# Fitting a minibinder to a positively charged surface

A protein surface rich in arginine and lysine poses a problem of balance. Acidic side chains can pair with its charges, but every polar group buried in an interface gives up water, and every nonpolar group needs room to pack. Our target, an integrase zinc-binding domain-containing protein from Prunus dulcis, mixes such charges with serines, aromatic rings and aliphatic side chains. All structures and outcomes here are computed, and none is measured in an assay.

Target sequence: MQIDEDPSWQDPIIDYLTNGNLPTDKSEARKVQQKAARYYMLGNKLIRRSYSSFHLTCIKYPQTLEVFCKIHDGECGNHSGGRSLAQKALNIRYFWLTMRHDSAEYVKNCDHCQ

Starting binder, 65 residues: QTPKERALTQMNSILKNMPDIQRVMKSDDEDERADARQEMRDHYDQYRDYLSDSQKAILLEIINQ

Computed backbone of the complex, before any changes:
């Protein structure tokens, strides 16, 4: 099973919020500064504010898979597709950048759904 | 809280954040633009039966950029 695990999207933001560091490329630095407005650190956790005012805990592999497994185990048989799994993870306040893509791949490769 | 109250509470937050959403949609950050479009799509799909025509139009404007 392949889940997109690109933790690099968090690392520049955490480095900026914690240490004030930015990428040397000006375009990437601008993107990090703009993104940082949506994030804050709570202890060692990166929190993202959604536009709907939810505060989402940013996670990365393998926690992403653990979350999907827990949701999928509790709702096997009521599976409505990959979008639904990602929405359920958001409803329990988890976030990662590729979660909708990973949800679709998880469902596509799930033995129960196949 | 009822589904209608949740829909309107979240819609009010989206409206308050609209200047930030519009700034993101004008930026060169494709990942953040895609995330904003998808968040608006998710809200539209989940709550369309509780939103006014003007609220739906606001969401669709972002979704279709």

The binder's helix 1 lies against the target's Tyr51 to Phe54 segment. Helix 2 also reaches Tyr51 and sets acidic residues against the target's Lys35, Arg38, Arg48 and Arg100. Each design is compared with the parent sequence, the best one up to that point.

## p.Glu39Gln

p.Glu39Gln appears detrimental to predicted binding. In helix 2, the binder's Glu39 forms a salt bridge with target Arg38 and hydrogen bonds with target Tyr51 and Ser52. Glutamine keeps the packing on target Ser50 and Tyr51 and the bond to the Tyr51 backbone, but loses the bridge and the bonds to Ser52. Since the two side chains are similar in shape, the charge probably matters.

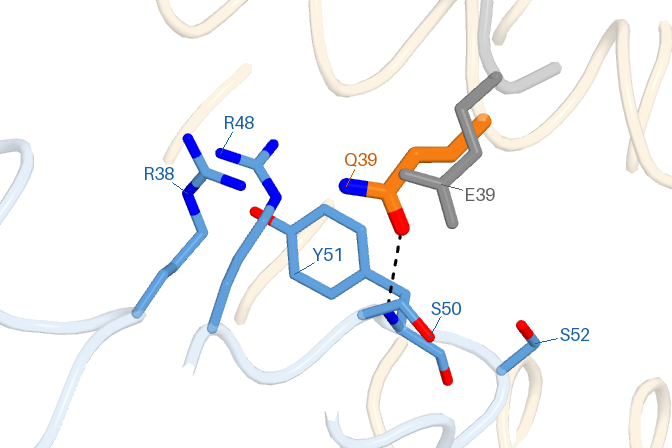
p.Glu39Gln near target Arg38, Arg48, Ser50, Tyr51 and Ser52, with the old side chain gray, the new one orange and target residues blue. These views use one predicted model apiece and draw its polar contacts as dashes; some don't hold up in repeat predictions, and the text doesn't count them.

## p.Ala36Val

When introduced into this binder, p.Ala36Val is predicted to impair binding. Alanine, in helix 2, only grazes target Tyr51. Valine packs against the ring, but the binder's Met40 loses its own contact with it. The branched side chain may disturb an already close fit.

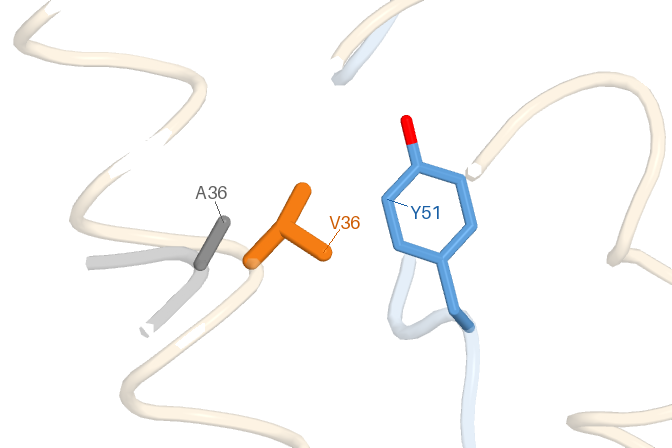
p.Ala36Val beside target Tyr51.

## p.Ala36Glu

Swapping in p.Ala36Glu is expected to leave a much weaker binder. No reliable bound arrangement emerges, so there are no new contacts to inspect. Together with valine, this suggests little room beside target Tyr51, and burying a charge could add to the cost.

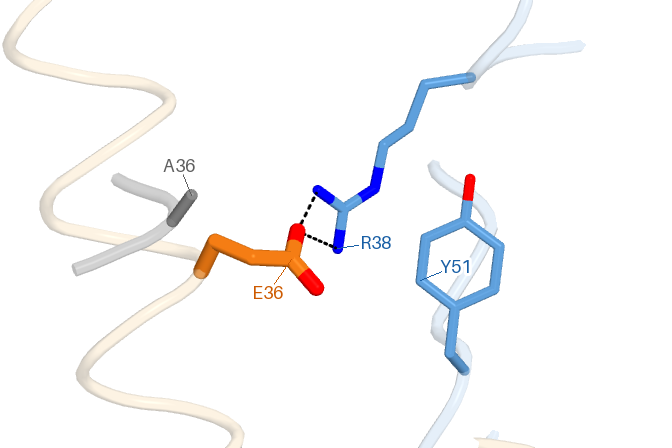
p.Ala36Glu with target Arg38 and Tyr51.

## p.Ser13Trp

The p.Ser13Trp variant is predicted to bind less avidly than the parent sequence. In helix 1, the binder's Ser13 hydrogen bonds to the backbone of target Tyr51 and Ser53 and to the Ser53 side chain. Tryptophan still packs on target Ser52 but makes none of these bonds, so a compact polar group seems better suited.

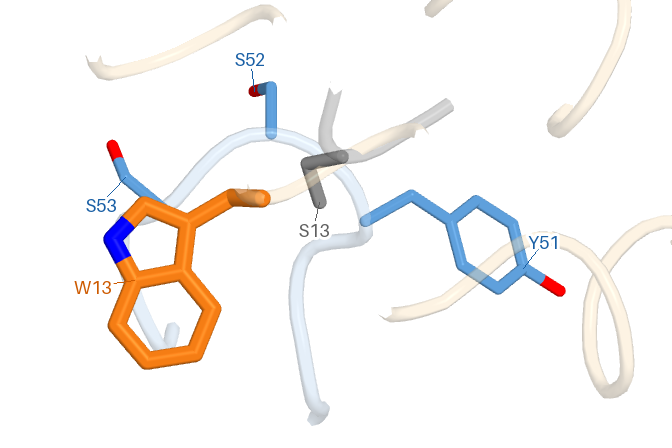
p.Ser13Trp against target Tyr51, Ser52 and Ser53.

## p.Asp29Lys

p.Asp29Lys appears highly detrimental to predicted binding. The aspartate sits in a binder loop and pairs with target Lys35. With lysine, the binder has no dependable placement, plausibly because attraction becomes repulsion.

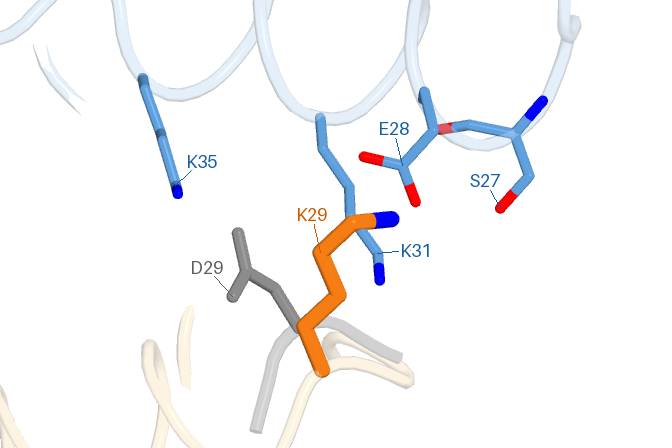
p.Asp29Lys, laid onto the earlier design's pose, with target Ser27, Glu28, Lys31 and Lys35.

## p.Val24Leu

In this binder, p.Val24Leu severely impairs modelled binding. Valine, in helix 1, makes only glancing contact with target Tyr51, and the leucine variant yields no trustworthy complex. The contacts do not explain so large an effect, though the longer side chain might crowd the ring or the binder's own helices.

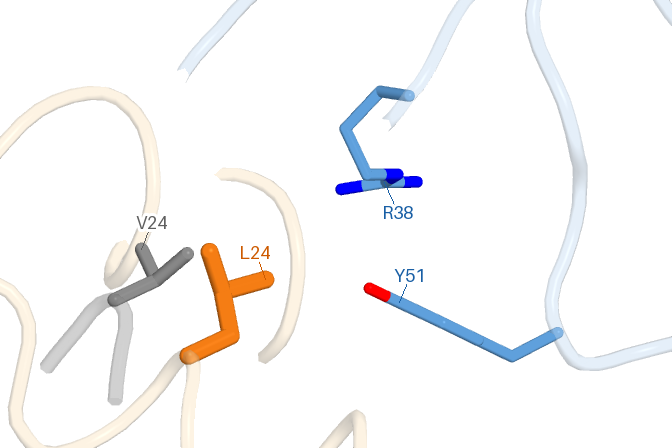
p.Val24Leu near target Arg38 and Tyr51.

## p.Ile14Phe

Swapping in p.Ile14Phe should leave a weaker binder, by prediction. The binder's Ile14, in helix 1, shares a backbone-to-backbone hydrogen bond with target Tyr51. Phenylalanine packs on target Tyr51 and Ser52, but that bond disappears. Its bulk may keep the helix from seating properly against the loop.

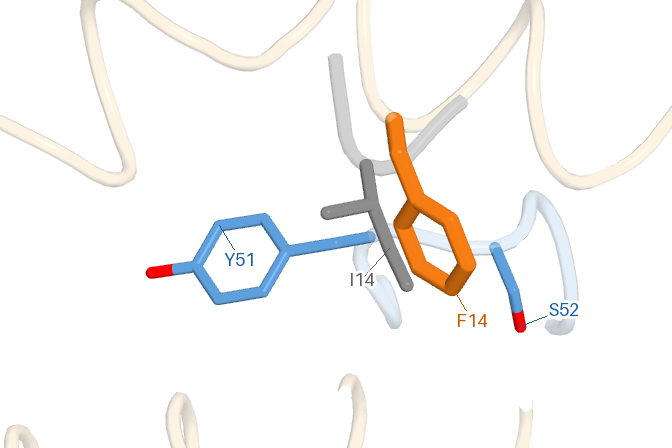
p.Ile14Phe against target Tyr51 and Ser52.

## p.Asp42Ser

The p.Asp42Ser variant is predicted to bind more avidly than the parent sequence. In helix 2, aspartate forms a salt bridge with target Arg100, whereas serine hydrogen bonds to target Asn91, and the binder shifts on the surface. Binder Ala34 now packs on target Arg100, and binder Gln38 bonds to the backbone of target Ala86, while binder Glu32 and Asp35 release target Arg38.

A small neutral side chain may allow a fit that is worth more than the lost ion pairs. This edit is carried forward into the parent sequence.

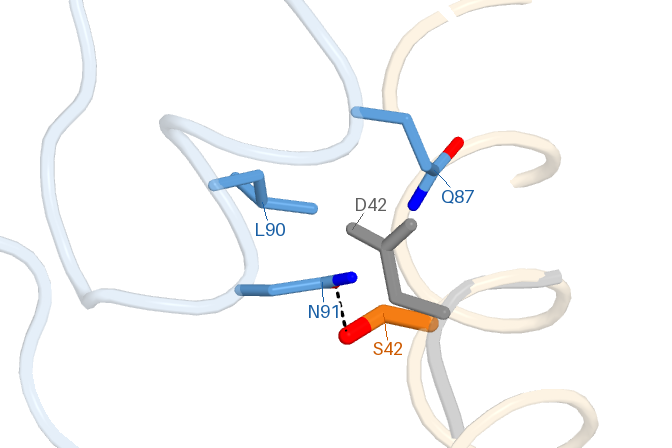
p.Asp42Ser, with the old binder laid onto the new pose, near target Gln87, Leu90 and Asn91.

## p.Glu32Lys

p.Glu32Lys appears detrimental to computed binding. The glutamate, in helix 2, pairs with target Arg48, while lysine finds no lasting partner. Either the lost bridge or the positive charge introduced near the target's basic residues could be responsible.

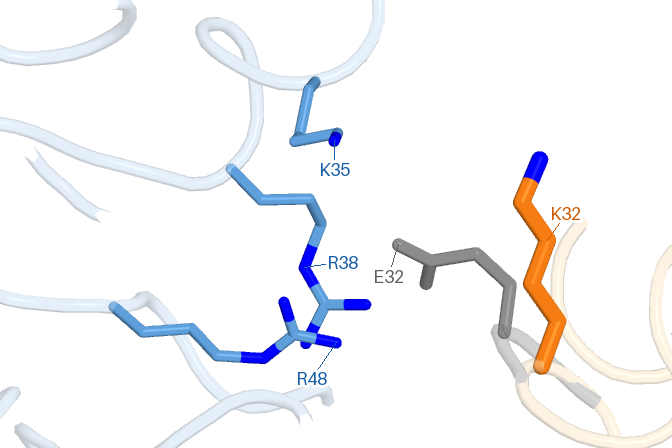
p.Glu32Lys facing target Lys35, Arg38 and Arg48.

## p.Ser13Asn

When introduced into this binder, p.Ser13Asn has little effect on predicted binding. Asparagine trades serine's hydrogen bonds for one to the backbone of target Ser52, and packs on target Ser52 and Ser53. Binder Ile14 also loses its backbone bond to target Tyr51. Unlike tryptophan, a modest polar side chain seems able to compensate. The parent sequence keeps serine.

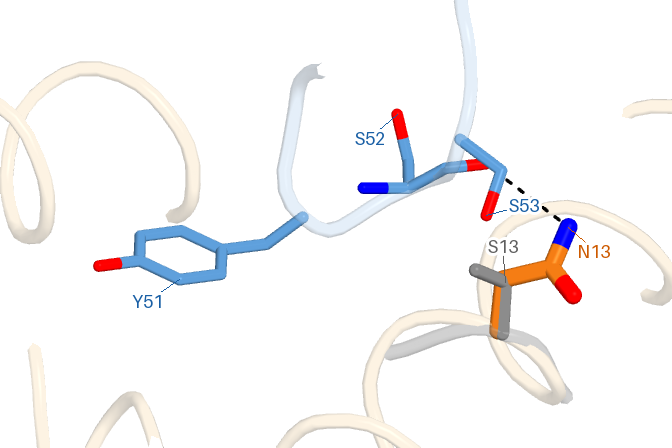
p.Ser13Asn against target Tyr51, Ser52 and Ser53.

## p.Glu32Gln

Swapping in p.Glu32Gln is expected to leave about an equally good binder. Like lysine, glutamine loses the bridge to target Arg48, and in both variants binder Asp31 gains one to target Arg100. The original bridge therefore looks dispensable, and lysine's penalty more likely comes from its positive charge. Glutamate stays.

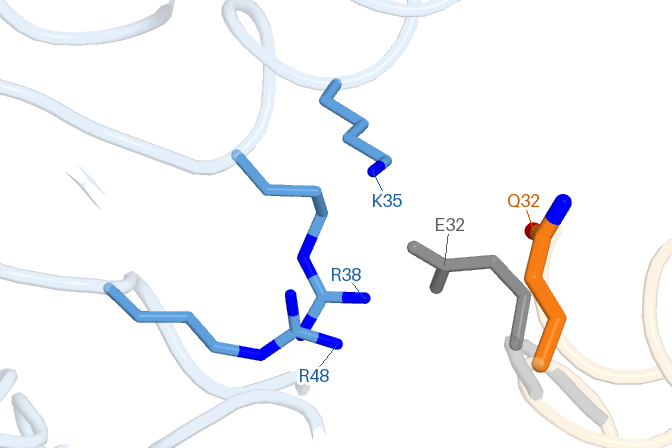
p.Glu32Gln facing target Lys35, Arg38 and Arg48.

## p.Gln38Leu

The p.Gln38Leu variant is predicted to bind more avidly than the parent sequence. The binder's Gln38, in helix 2, hydrogen bonds to target Ala86, Gln87 and Arg100 and packs on target Leu90. Leucine packs on all of them. Elsewhere, binder Asp31 pairs with target Arg100 and binder Asp45 bonds to target Arg83 and Gln87, although binder Asp35 loses target Arg48.

Arginine and glutamine have hydrocarbon stems, so this patch is probably more hydrophobic than its residue names suggest, and leucine can cover it without burying an amide. The edit joins p.Asp42Ser in the parent sequence.

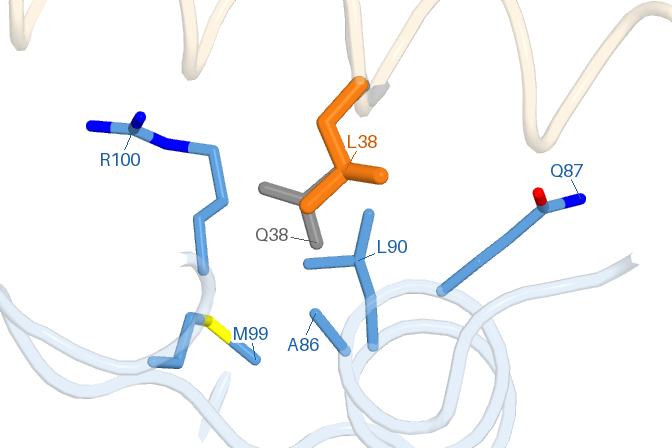
p.Gln38Leu among target Ala86, Gln87, Leu90, Met99 and Arg100.

## p.Ile21Lys

p.Ile21Lys appears strongly detrimental to predicted binding. Isoleucine, in helix 1, packs on target Tyr51, and the lysine variant cannot be placed with confidence. The ring likely needs a nonpolar neighbor here, where a charged amine would be costly to strip of water.

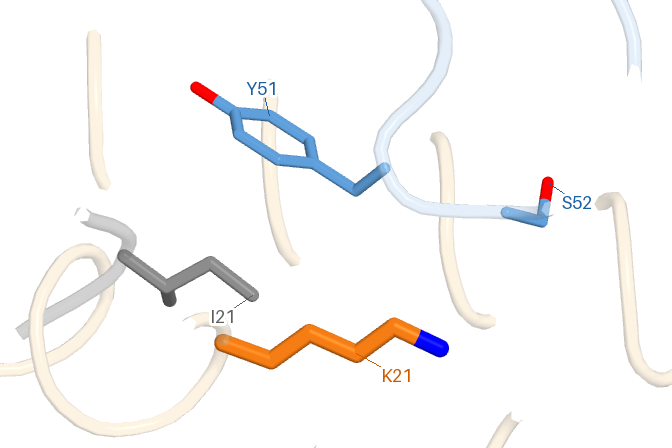
p.Ile21Lys near target Tyr51 and Ser52.

## p.Leu38Phe

In this binder, p.Leu38Phe leaves modelled binding about unchanged. Phenylalanine covers the same target residues as leucine: Ala86, Gln87, Leu90 and Arg100. Binder Asp31 and Ala34 lose target Arg100, while binder Glu32 and Asp35 regain target Arg38. The patch evidently accepts an aromatic ring, but leucine is retained.

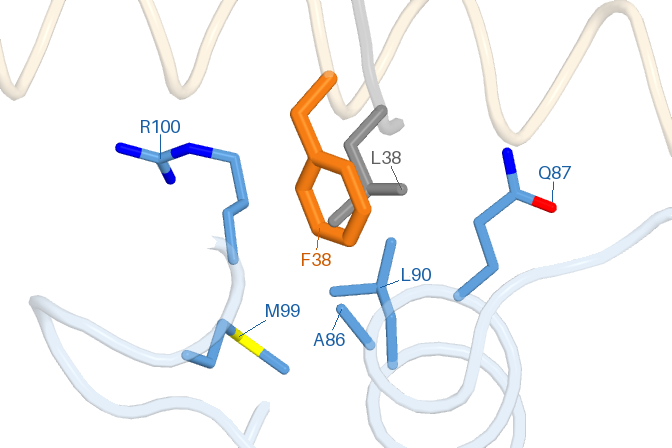
p.Leu38Phe among target Ala86, Gln87, Leu90, Met99 and Arg100.

## p.Leu38Tyr

Swapping in p.Leu38Tyr is predicted to leave a weaker binder. Tyrosine packs on the same patch, but binder Asp45 loses its hydrogen bonds to target Arg83 and Gln87. Because phenylalanine is tolerated, the added hydroxyl is the likely cause, through its length or its polarity.

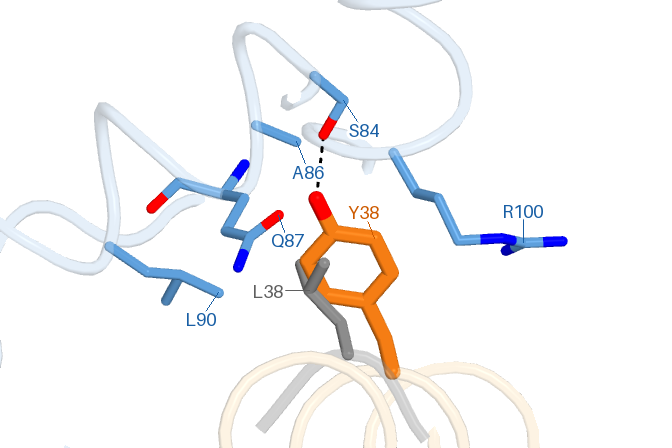
p.Leu38Tyr among target Ser84, Ala86, Gln87, Leu90 and Arg100.

## p.Ile14Trp

The p.Ile14Trp variant is expected to bind far less avidly than the parent sequence. Tryptophan keeps the backbone bond to target Tyr51 but loses isoleucine's packing on target Ser52. Binder Ser13 also loses its bond to the side chain of target Ser53, and binder Glu39 its packing on target Ser50. Phenylalanine breaks the backbone bond and tryptophan preserves it, yet both fare worse, which points to bulk as the shared problem.

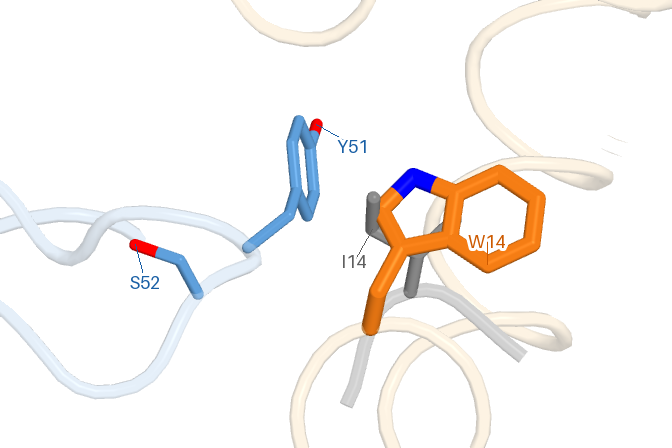
p.Ile14Trp against target Tyr51 and Ser52.

## What this target wants from a binder

The best design overall is p.Gln38Leu+p.Asp42Ser. Its interface is modelled with confidence, and it is predicted to bind far better than the starting binder.

Final sequence: QTPKERALTQMNSILKNMPDIQRVMKSDDEDERADARLEMRSHYDQYRDYLSDSQKAILLEIINQ

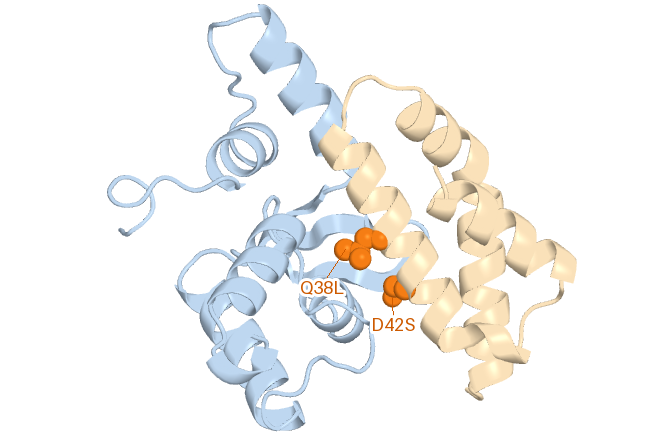
The whole final complex, with the target pale blue, the binder pale orange and the side chains that differ from the start as orange spheres.

Around the target's Tyr51 loop, the predictions favor a close fit with little added bulk. That means a compact hydrogen-bonding residue at binder position 13, serine or asparagine, together with the aliphatic Ile14, Ile21 and Val24 and the small Ala36. Binder Asn17 and Met40 also contact the tyrosine, though neither is varied here.

At the patch formed by target Ala86, Gln87, Leu90 and Arg100, they favor a nonpolar side chain at binder position 38, leucine or phenylalanine. Nearby, at binder position 42, they prefer a serine that reaches target Asn91 to an aspartate.

Negative charge is favored selectively. Binder Glu39, facing target Arg38, is worth keeping, and binder Asp31, Asp35 and Asp45 pair with target arginines in the final complex, but binder position 32 can be neutral. The predictions argue against lysine at binder positions 21, 29 and 32, tyrosine at 38, and bulkier side chains crowded against the target's Tyr51 loop.